Q: An arginine on one of the target's helices sits among aspartate, leucine and phenylalanine side chains from a 72-residue minibinder. The target is the damage-inducible protein DinB from Bacillales.

Target sequence: MSTQILKNYEYHVWANKRVFTRLEELPEEILLQELSDVFPTIHAGLVHIYRVDTVWLSGMKGNSYEQIRELIVTVEEKTKGKSLKQLEAAFLELAEAYRTFLNSDVDWQAMKDFPNPKYGVLHASIEELIQHVVNHGTYHRGNITSMLRQLGHAGVSSDYVFYLYDVNK

Starting binder: MTIEELIRRLRDAGYDMSAPAFRAFLELLSRRERDGELTRDDALSALAVLYRSSNEKGQDAVAAVMLELFIS

Computed backbone of the complex, before any changes:
């Protein structure tokens, strides 16, 4: 169980890297070109993935509401206007924080409670939340790939099977 | 999202609409809206400013709305 969870998270990191590598081949201005889509720009899509990954890690680590409150404000202040390189560096730092957490003595089945004013309290295990993080990233990388094609550029495949081709060589 | 929906969420979260910071917040929103709509990023950026300008009760309300937008 924990080995597969770690592999799924490493897929998430691998898939993010493929998107950053593709974007690095393109003019930086592409990040801020406006579309009528789920996100107004590719930059907004990347920041959304980072936002969600950051909040879930903090919650899984058992950080207090006060710590999460300050974190979300800080994330907004720091992500505004980041270049592609700055965003990728932020993603890599977050991935290291995830790896540190996931390689600690984590009870994968420990239930966590996450209050949400609109949807009520979420009851979910650590392994379910990692699955959500991976699924959420996959969903939005699909949005980003579609946005690239709308802007006249080839996307990049980040399907899980291509991760398997890389790691099971 | 609309400005009116964002204001409704803050009210429901208990933000004091008479606070001086709220008037400045409304001015910031009006500069960023297009046809009565705000992007999520514009809403979150404006909320971060409001957070820093608010007392602890206001900060609790702002953070609740920001968290909802973060994970929705």
């Amino acid at each position: 169980m924990s080995t597969q969870i770690l592999k799924n998270y490493e897929y998430h990191v691998w898939a993010n890297k493929r998107v950053f590598t593709r974007l690095e081949e393109l003019p930086e201005e592409i990040l801020l070109q406006e579309l009528s889509d789920v996100f107004p720009t590719i930059h907004a899509g990347l920041v959304h993935i980072y936002r969600v990954d950051t909040v879930w890690l903090s919650g899984m680590k058992g950080n207090s509401y006060e710590q999460i409150r300050e974190l979300i404000v800080t994330v907004e202040e720091k992500t505004k206007g980041k270049s592609l390189k700055q965003l990728e560096a932020a993603f890599l730092e977050l991935a290291e924080a995830y790896r540190t957490f996931l390689n600690s003595d984590v009870d994968w089945q420990a239930m966590k409670d996450f209050p949400n004013p609109k949807y009520g309290v979420l009851h979910a295990s650590i392994e379910e939340l990692i699955q959500h993080v991976v699924n959420h990233g996959t969903y939005h990388r699909g949005n980003i790939t579609s946005m690239l094609r709308q802007l006249g550029h080839a996307g990049v495949s980040s399907d899980y099977v291509f991760y398997l081709y890389d790691v099971n060589k | 999202m609309t400005i009116e929906e964002l204001i409704r969420r803050l009210r429901d979260a208990g933000y004091d609409m008479s606070a001086p910071a709220f008037r400045a917040f409304l001015e910031l929103l009006s500069r960023r809206e297009r046809d009565g709509e705000l992007t999520r990023d514009d809403a979150l950026s404006a909320l971060a400013v409001l957070y820093r300008s608010s007392n602890e009760k206001g900060q609790d309300a702002v953070a609740a709305v920001m968290l909802e937008l973060f994970i929705s």

What kind of evidence is there for each mutation?

A: Every structure and every effect on binding here is computed, not measured. Each round is compared with the working design, the best one so far.

Q: What does F70Q, in the binder's helix 4, do?

A: It is predicted to bind more weakly, so the starting binder stays. F70 lies against target R51, V55, I72, V75 and E76. Glutamine keeps the R51 contact and hydrogen-bonds to E76, but leaves the three nonpolar residues, which probably costs more than the new bond returns.

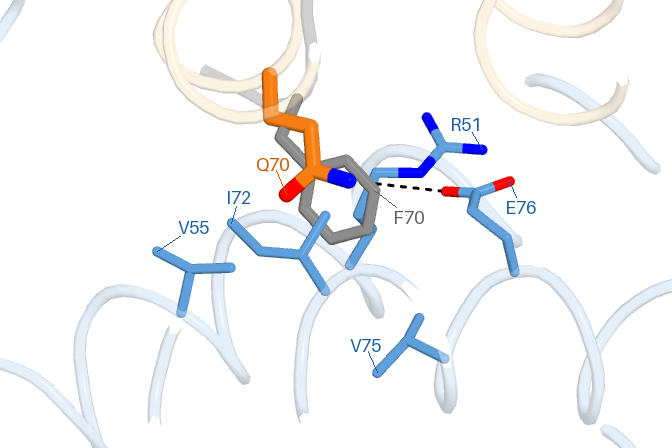
F70Q, with the old side chain gray, the new one orange, and target R51, V55, I72, V75 and E76 blue. Here and below, any dashes link polar atoms that lie close in one sampled model; a bond that most other predictions lack is treated as absent in the text.

Q: And S45W, in helix 3?

A: This one is predicted to bind more tightly and becomes the working design. Serine only grazes target E76 and K80, whereas tryptophan rests on both and on E77, plausibly covering the carbon stems of these charged side chains. Binder D42 also gains a salt bridge to target K80, though binder M66 and E68 give up some packing.

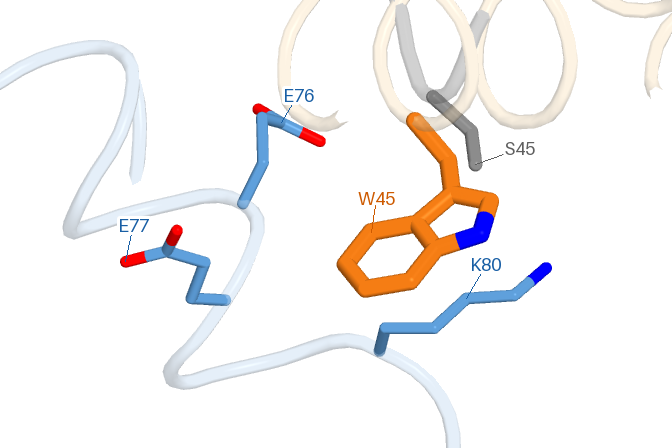
S45W beside target E76, E77 and K80.

Q: How does M66Q, in helix 4, fare?

A: By the model, it is far less likely to bind. Methionine sits on target I72 and V73, a greasy patch that a polar amide presumably suits poorly. No reliable pose emerges, so the new contacts are unknown.

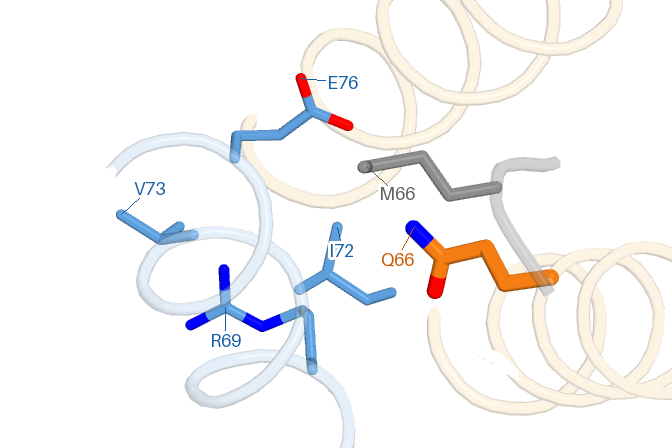
M66Q with target R69, I72, V73 and E76.

Q: What about D41N, in helix 3?

A: Predicted binding is weaker. Asparagine still touches target A44, but the aspartate's salt bridge to target R51 becomes a hydrogen bond, and binder D42 loses its bridge to target K80. With the shape nearly unchanged, charge seems to matter.

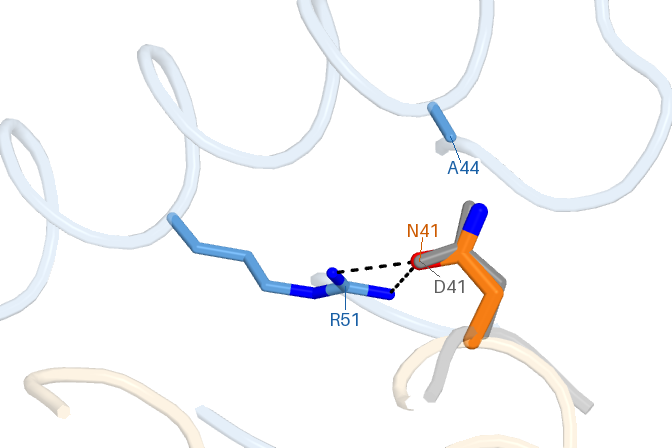
D41N near target A44 and R51.

Q: And D41M at the same position?

A: It is predicted to bind far more weakly. Methionine contacts target A44 and V47 but offers target R51 no polar partner, and binder D42's salt bridge goes again. Extra nonpolar contact apparently cannot replace the charge pairing.

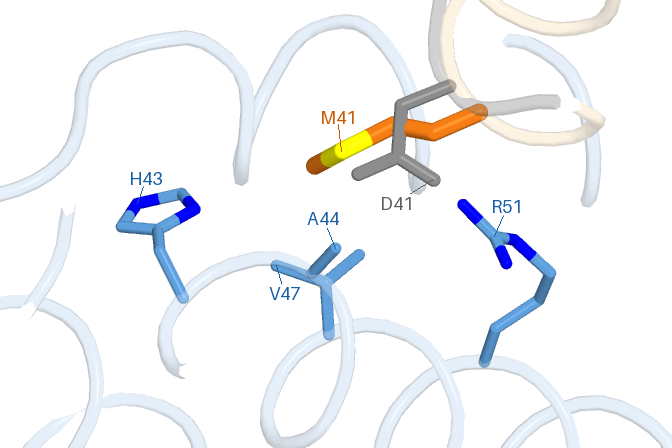
D41M with target H43, A44, V47 and R51.

Q: What happens with D41Y/A63Y, spanning helices 3 and 4?

A: The model makes this pair far less likely to bind and cannot place it with confidence. It replaces both the acid paired with target R51 and a small alanine against target R69 with bulky rings. Either or both could be responsible.

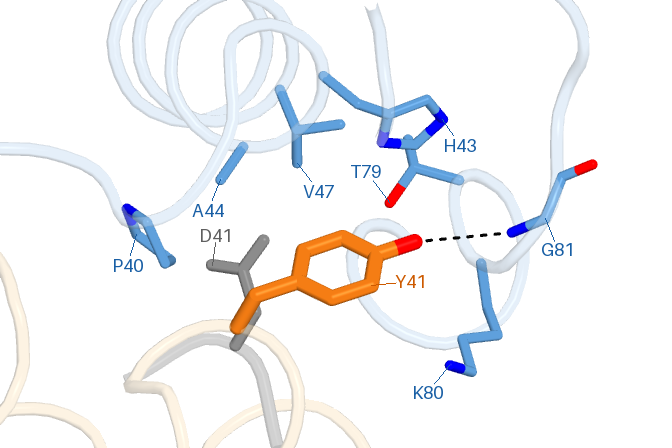
D41Y with target P40, H43, A44, V47, T79, K80 and G81.

Q: What does A64F do in helix 4?

A: Predicted binding is about the same, so the working design keeps alanine. Both side chains merely brush target Y65, suggesting the ring finds little to hold.

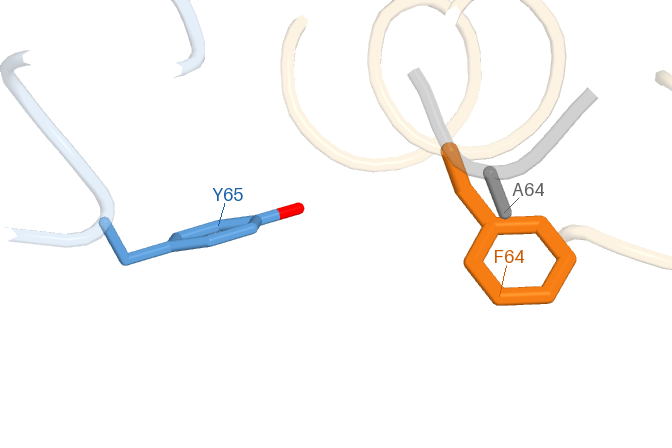
A64F near target Y65.

Q: And F70D?

A: It is predicted to bind more weakly. Aspartate gives up the ring's nonpolar contacts for a salt bridge to target R51 and a hydrogen bond to target H48, and the pose shifts. Despite some new contacts elsewhere, binder D41 loses target R51 and A44, and binder R34 loses target E34. The new acid may simply compete with binder D41 for the arginine.

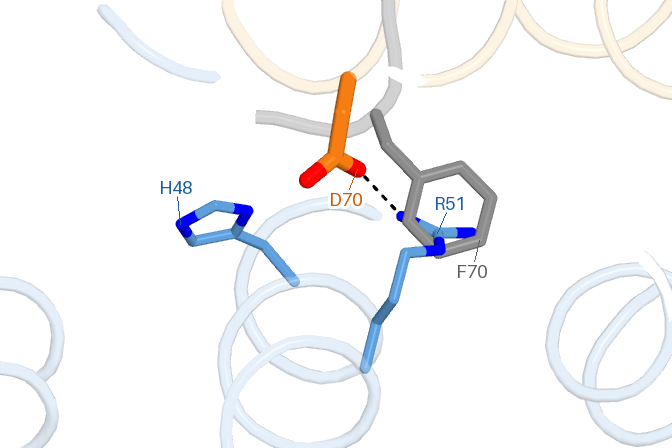
F70D with target H48 and R51, the old binder overlaid on the new pose.

Q: How about A48M, in helix 3?

A: Weaker binding is predicted. Alanine touches target E76, and methionine reaches target V73 as well. Helix 4 gains some packing, but binder D41 leaves target A44 and binder D42 parts from target K80. The longer side chain may disturb how helix 3 sits.

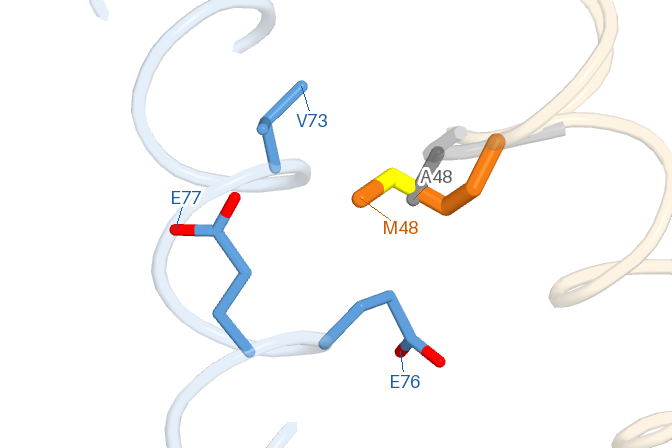
A48M beside target V73, E76 and E77.

Q: What comes of D41F/A64M?

A: Together they are predicted to bind far more weakly. Binder F41 lies on target P40, A44 and V47, and binder M64 reaches target P117. However, the salt bridges to target R51 and K80 disappear, along with some packing by binder L44 and Y51. This fits the earlier losses at position 41, though the round does not separate the two mutations.

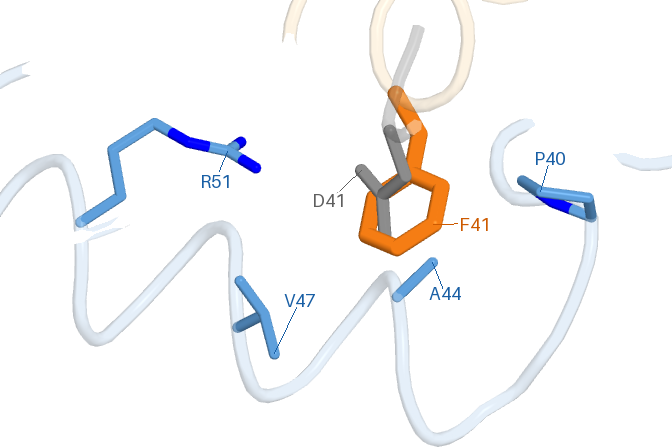
D41F with target P40, A44, V47 and R51.

Q: And L44I/Y51D, both in helix 3?

A: Binding is far less likely, by the model, which finds no trustworthy pose. Beforehand, binder L44 lies against target R51 and E76, while binder Y51 rests on target E70 and V73 and hydrogen-bonds to that glutamate. Aspartate would remove the ring and put one acid near another, but this round alone cannot assign blame.

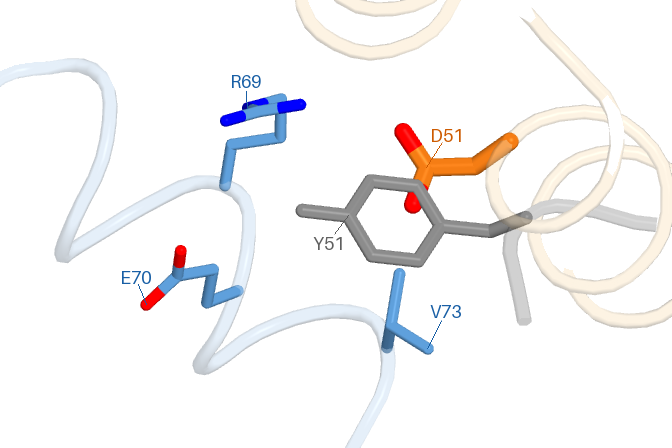
Y51D with target R69, E70 and V73.

Q: What does L44I do alone?

A: It is predicted to bind more weakly. Isoleucine touches the same target R51 and E76, so those contacts do not explain the loss, although binder E56 now sits near the like-charged target E66. The drop is smaller than for the pair, suggesting that Y51D adds harm of its own.

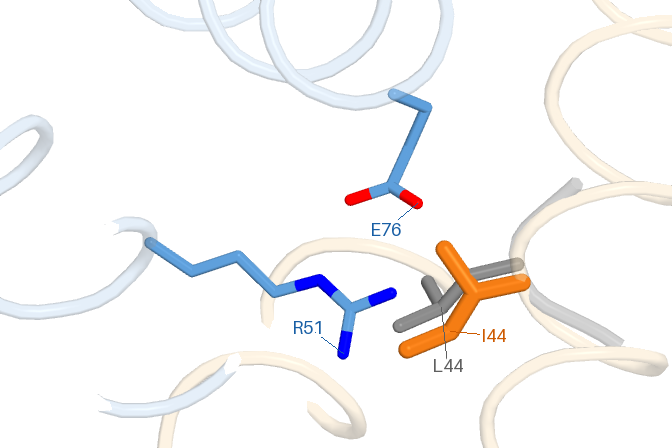
L44I beside target R51 and E76.

Q: What about I71F, near the end of helix 4?

A: Tighter binding is predicted, and I71F joins S45W in the working design. Isoleucine scarcely reaches target V55, while phenylalanine settles against target V52, V55 and W56. The larger ring probably buries hydrophobic surface that was left uncovered.

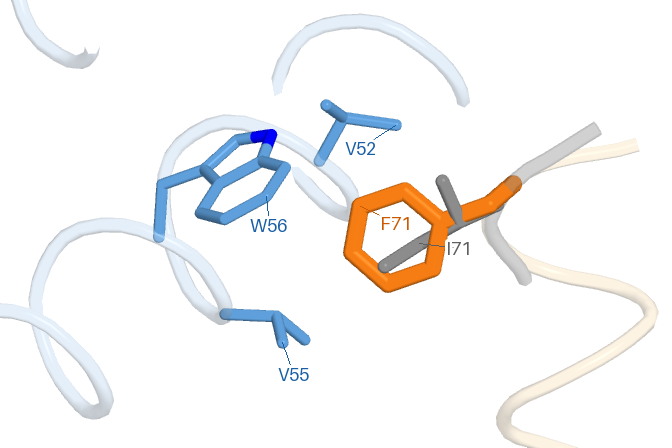
I71F with target V52, V55 and W56.

Q: And E68D, in the same helix?

A: The prediction is essentially unchanged, and glutamate stays. Either acid makes only glancing contact with target K118, so length seems to matter little here.

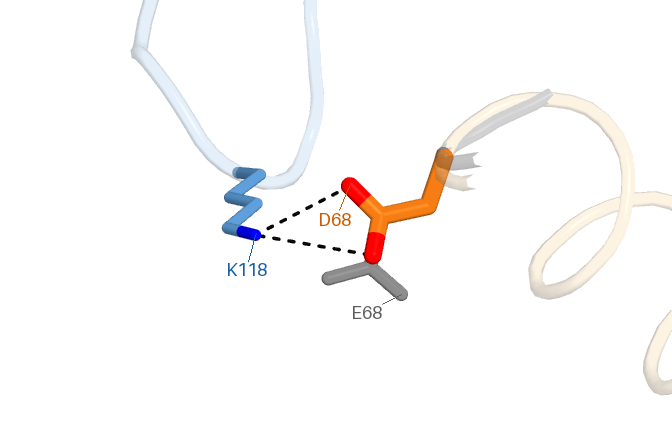
E68D near target K118.

Q: How does D60E/F70I, also in helix 4, turn out?

A: The pair is predicted to bind more tightly, and both mutations enter the working design. Binder E60 keeps the salt bridge to target R69. Binder I70 stays against target R51 and I72 but gives up V55, V75 and E76, while binder L67 gains target Y65. Unlike glutamine or aspartate, isoleucine keeps position 70 nonpolar. Still, the contacts do not clearly explain the gain, and neither mutation can be credited alone.

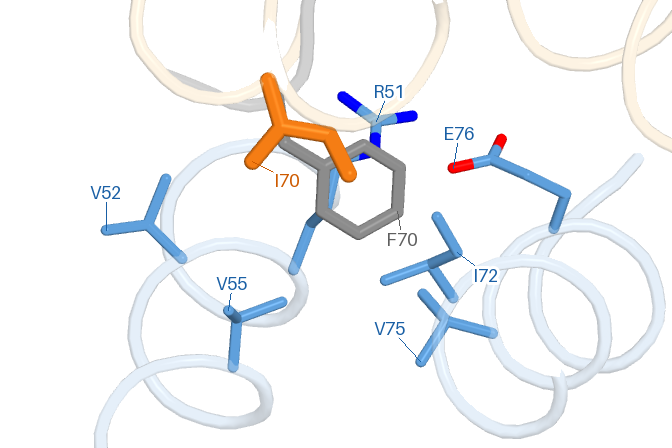
F70I with target R51, V52, V55, I72, V75 and E76.

Q: What does L44Y do?

A: It is predicted to bind far more weakly, so leucine stays. Tyrosine still meets target R51 and E76, but binder R40 loses its hydrogen bond to target H48. Taken with L44I, this suggests a space that fits leucine's shape closely.

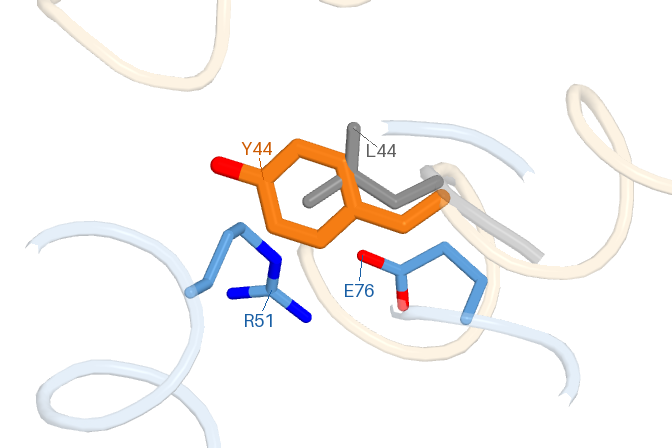
L44Y beside target R51 and E76.

Q: Which design is best overall?

A: The one carrying S45W/D60E/F70I/I71F, which is predicted to bind far more tightly than the start and has a confidently modelled interface.

Final binder: MTIEELIRRLRDAGYDMSAPAFRAFLELLSRRERDGELTRDDALWALAVLYRSSNEKGQEAVAAVMLELIFS

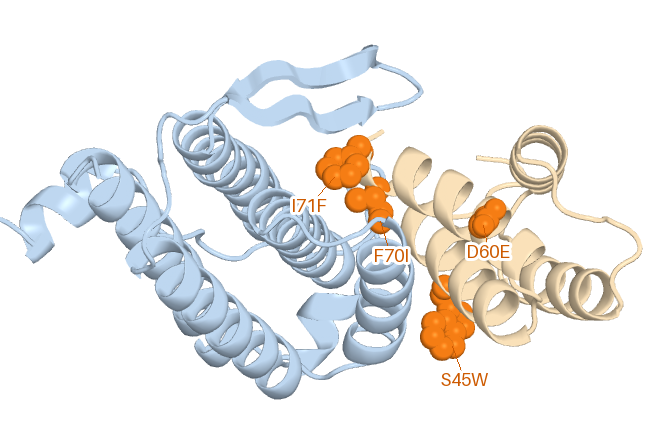
The final complex, with the target pale blue, the binder pale orange and the side chains of S45W/D60E/F70I/I71F as orange spheres.

Q: So what does this target want from a binder?

A: The predictions favor nonpolar packing from helices 3 and 4, bordered by matched charges. On helix 3, they favor aspartate at 41 for target R51, leucine at 44, tryptophan at 45 across target E76, E77 and K80, a small residue at 48, and probably tyrosine at 51 for target E70 and V73.

On helix 4, they favor methionine at 66 on target I72 and V73, a nonpolar side chain at 70, and an aromatic ring at 71 against target V55 and W56. An acid at 60 pairs with target R69, while binder positions 64 and 68 appear indifferent to the single mutations tried.

They disfavor removing the charge at binder position 41, putting polar residues at 66 or 70, reshaping 44 and enlarging 48. Added bulk is predicted to help where a side chain falls just short of a broad surface, as at 45 and 71, but not where it costs an existing salt bridge.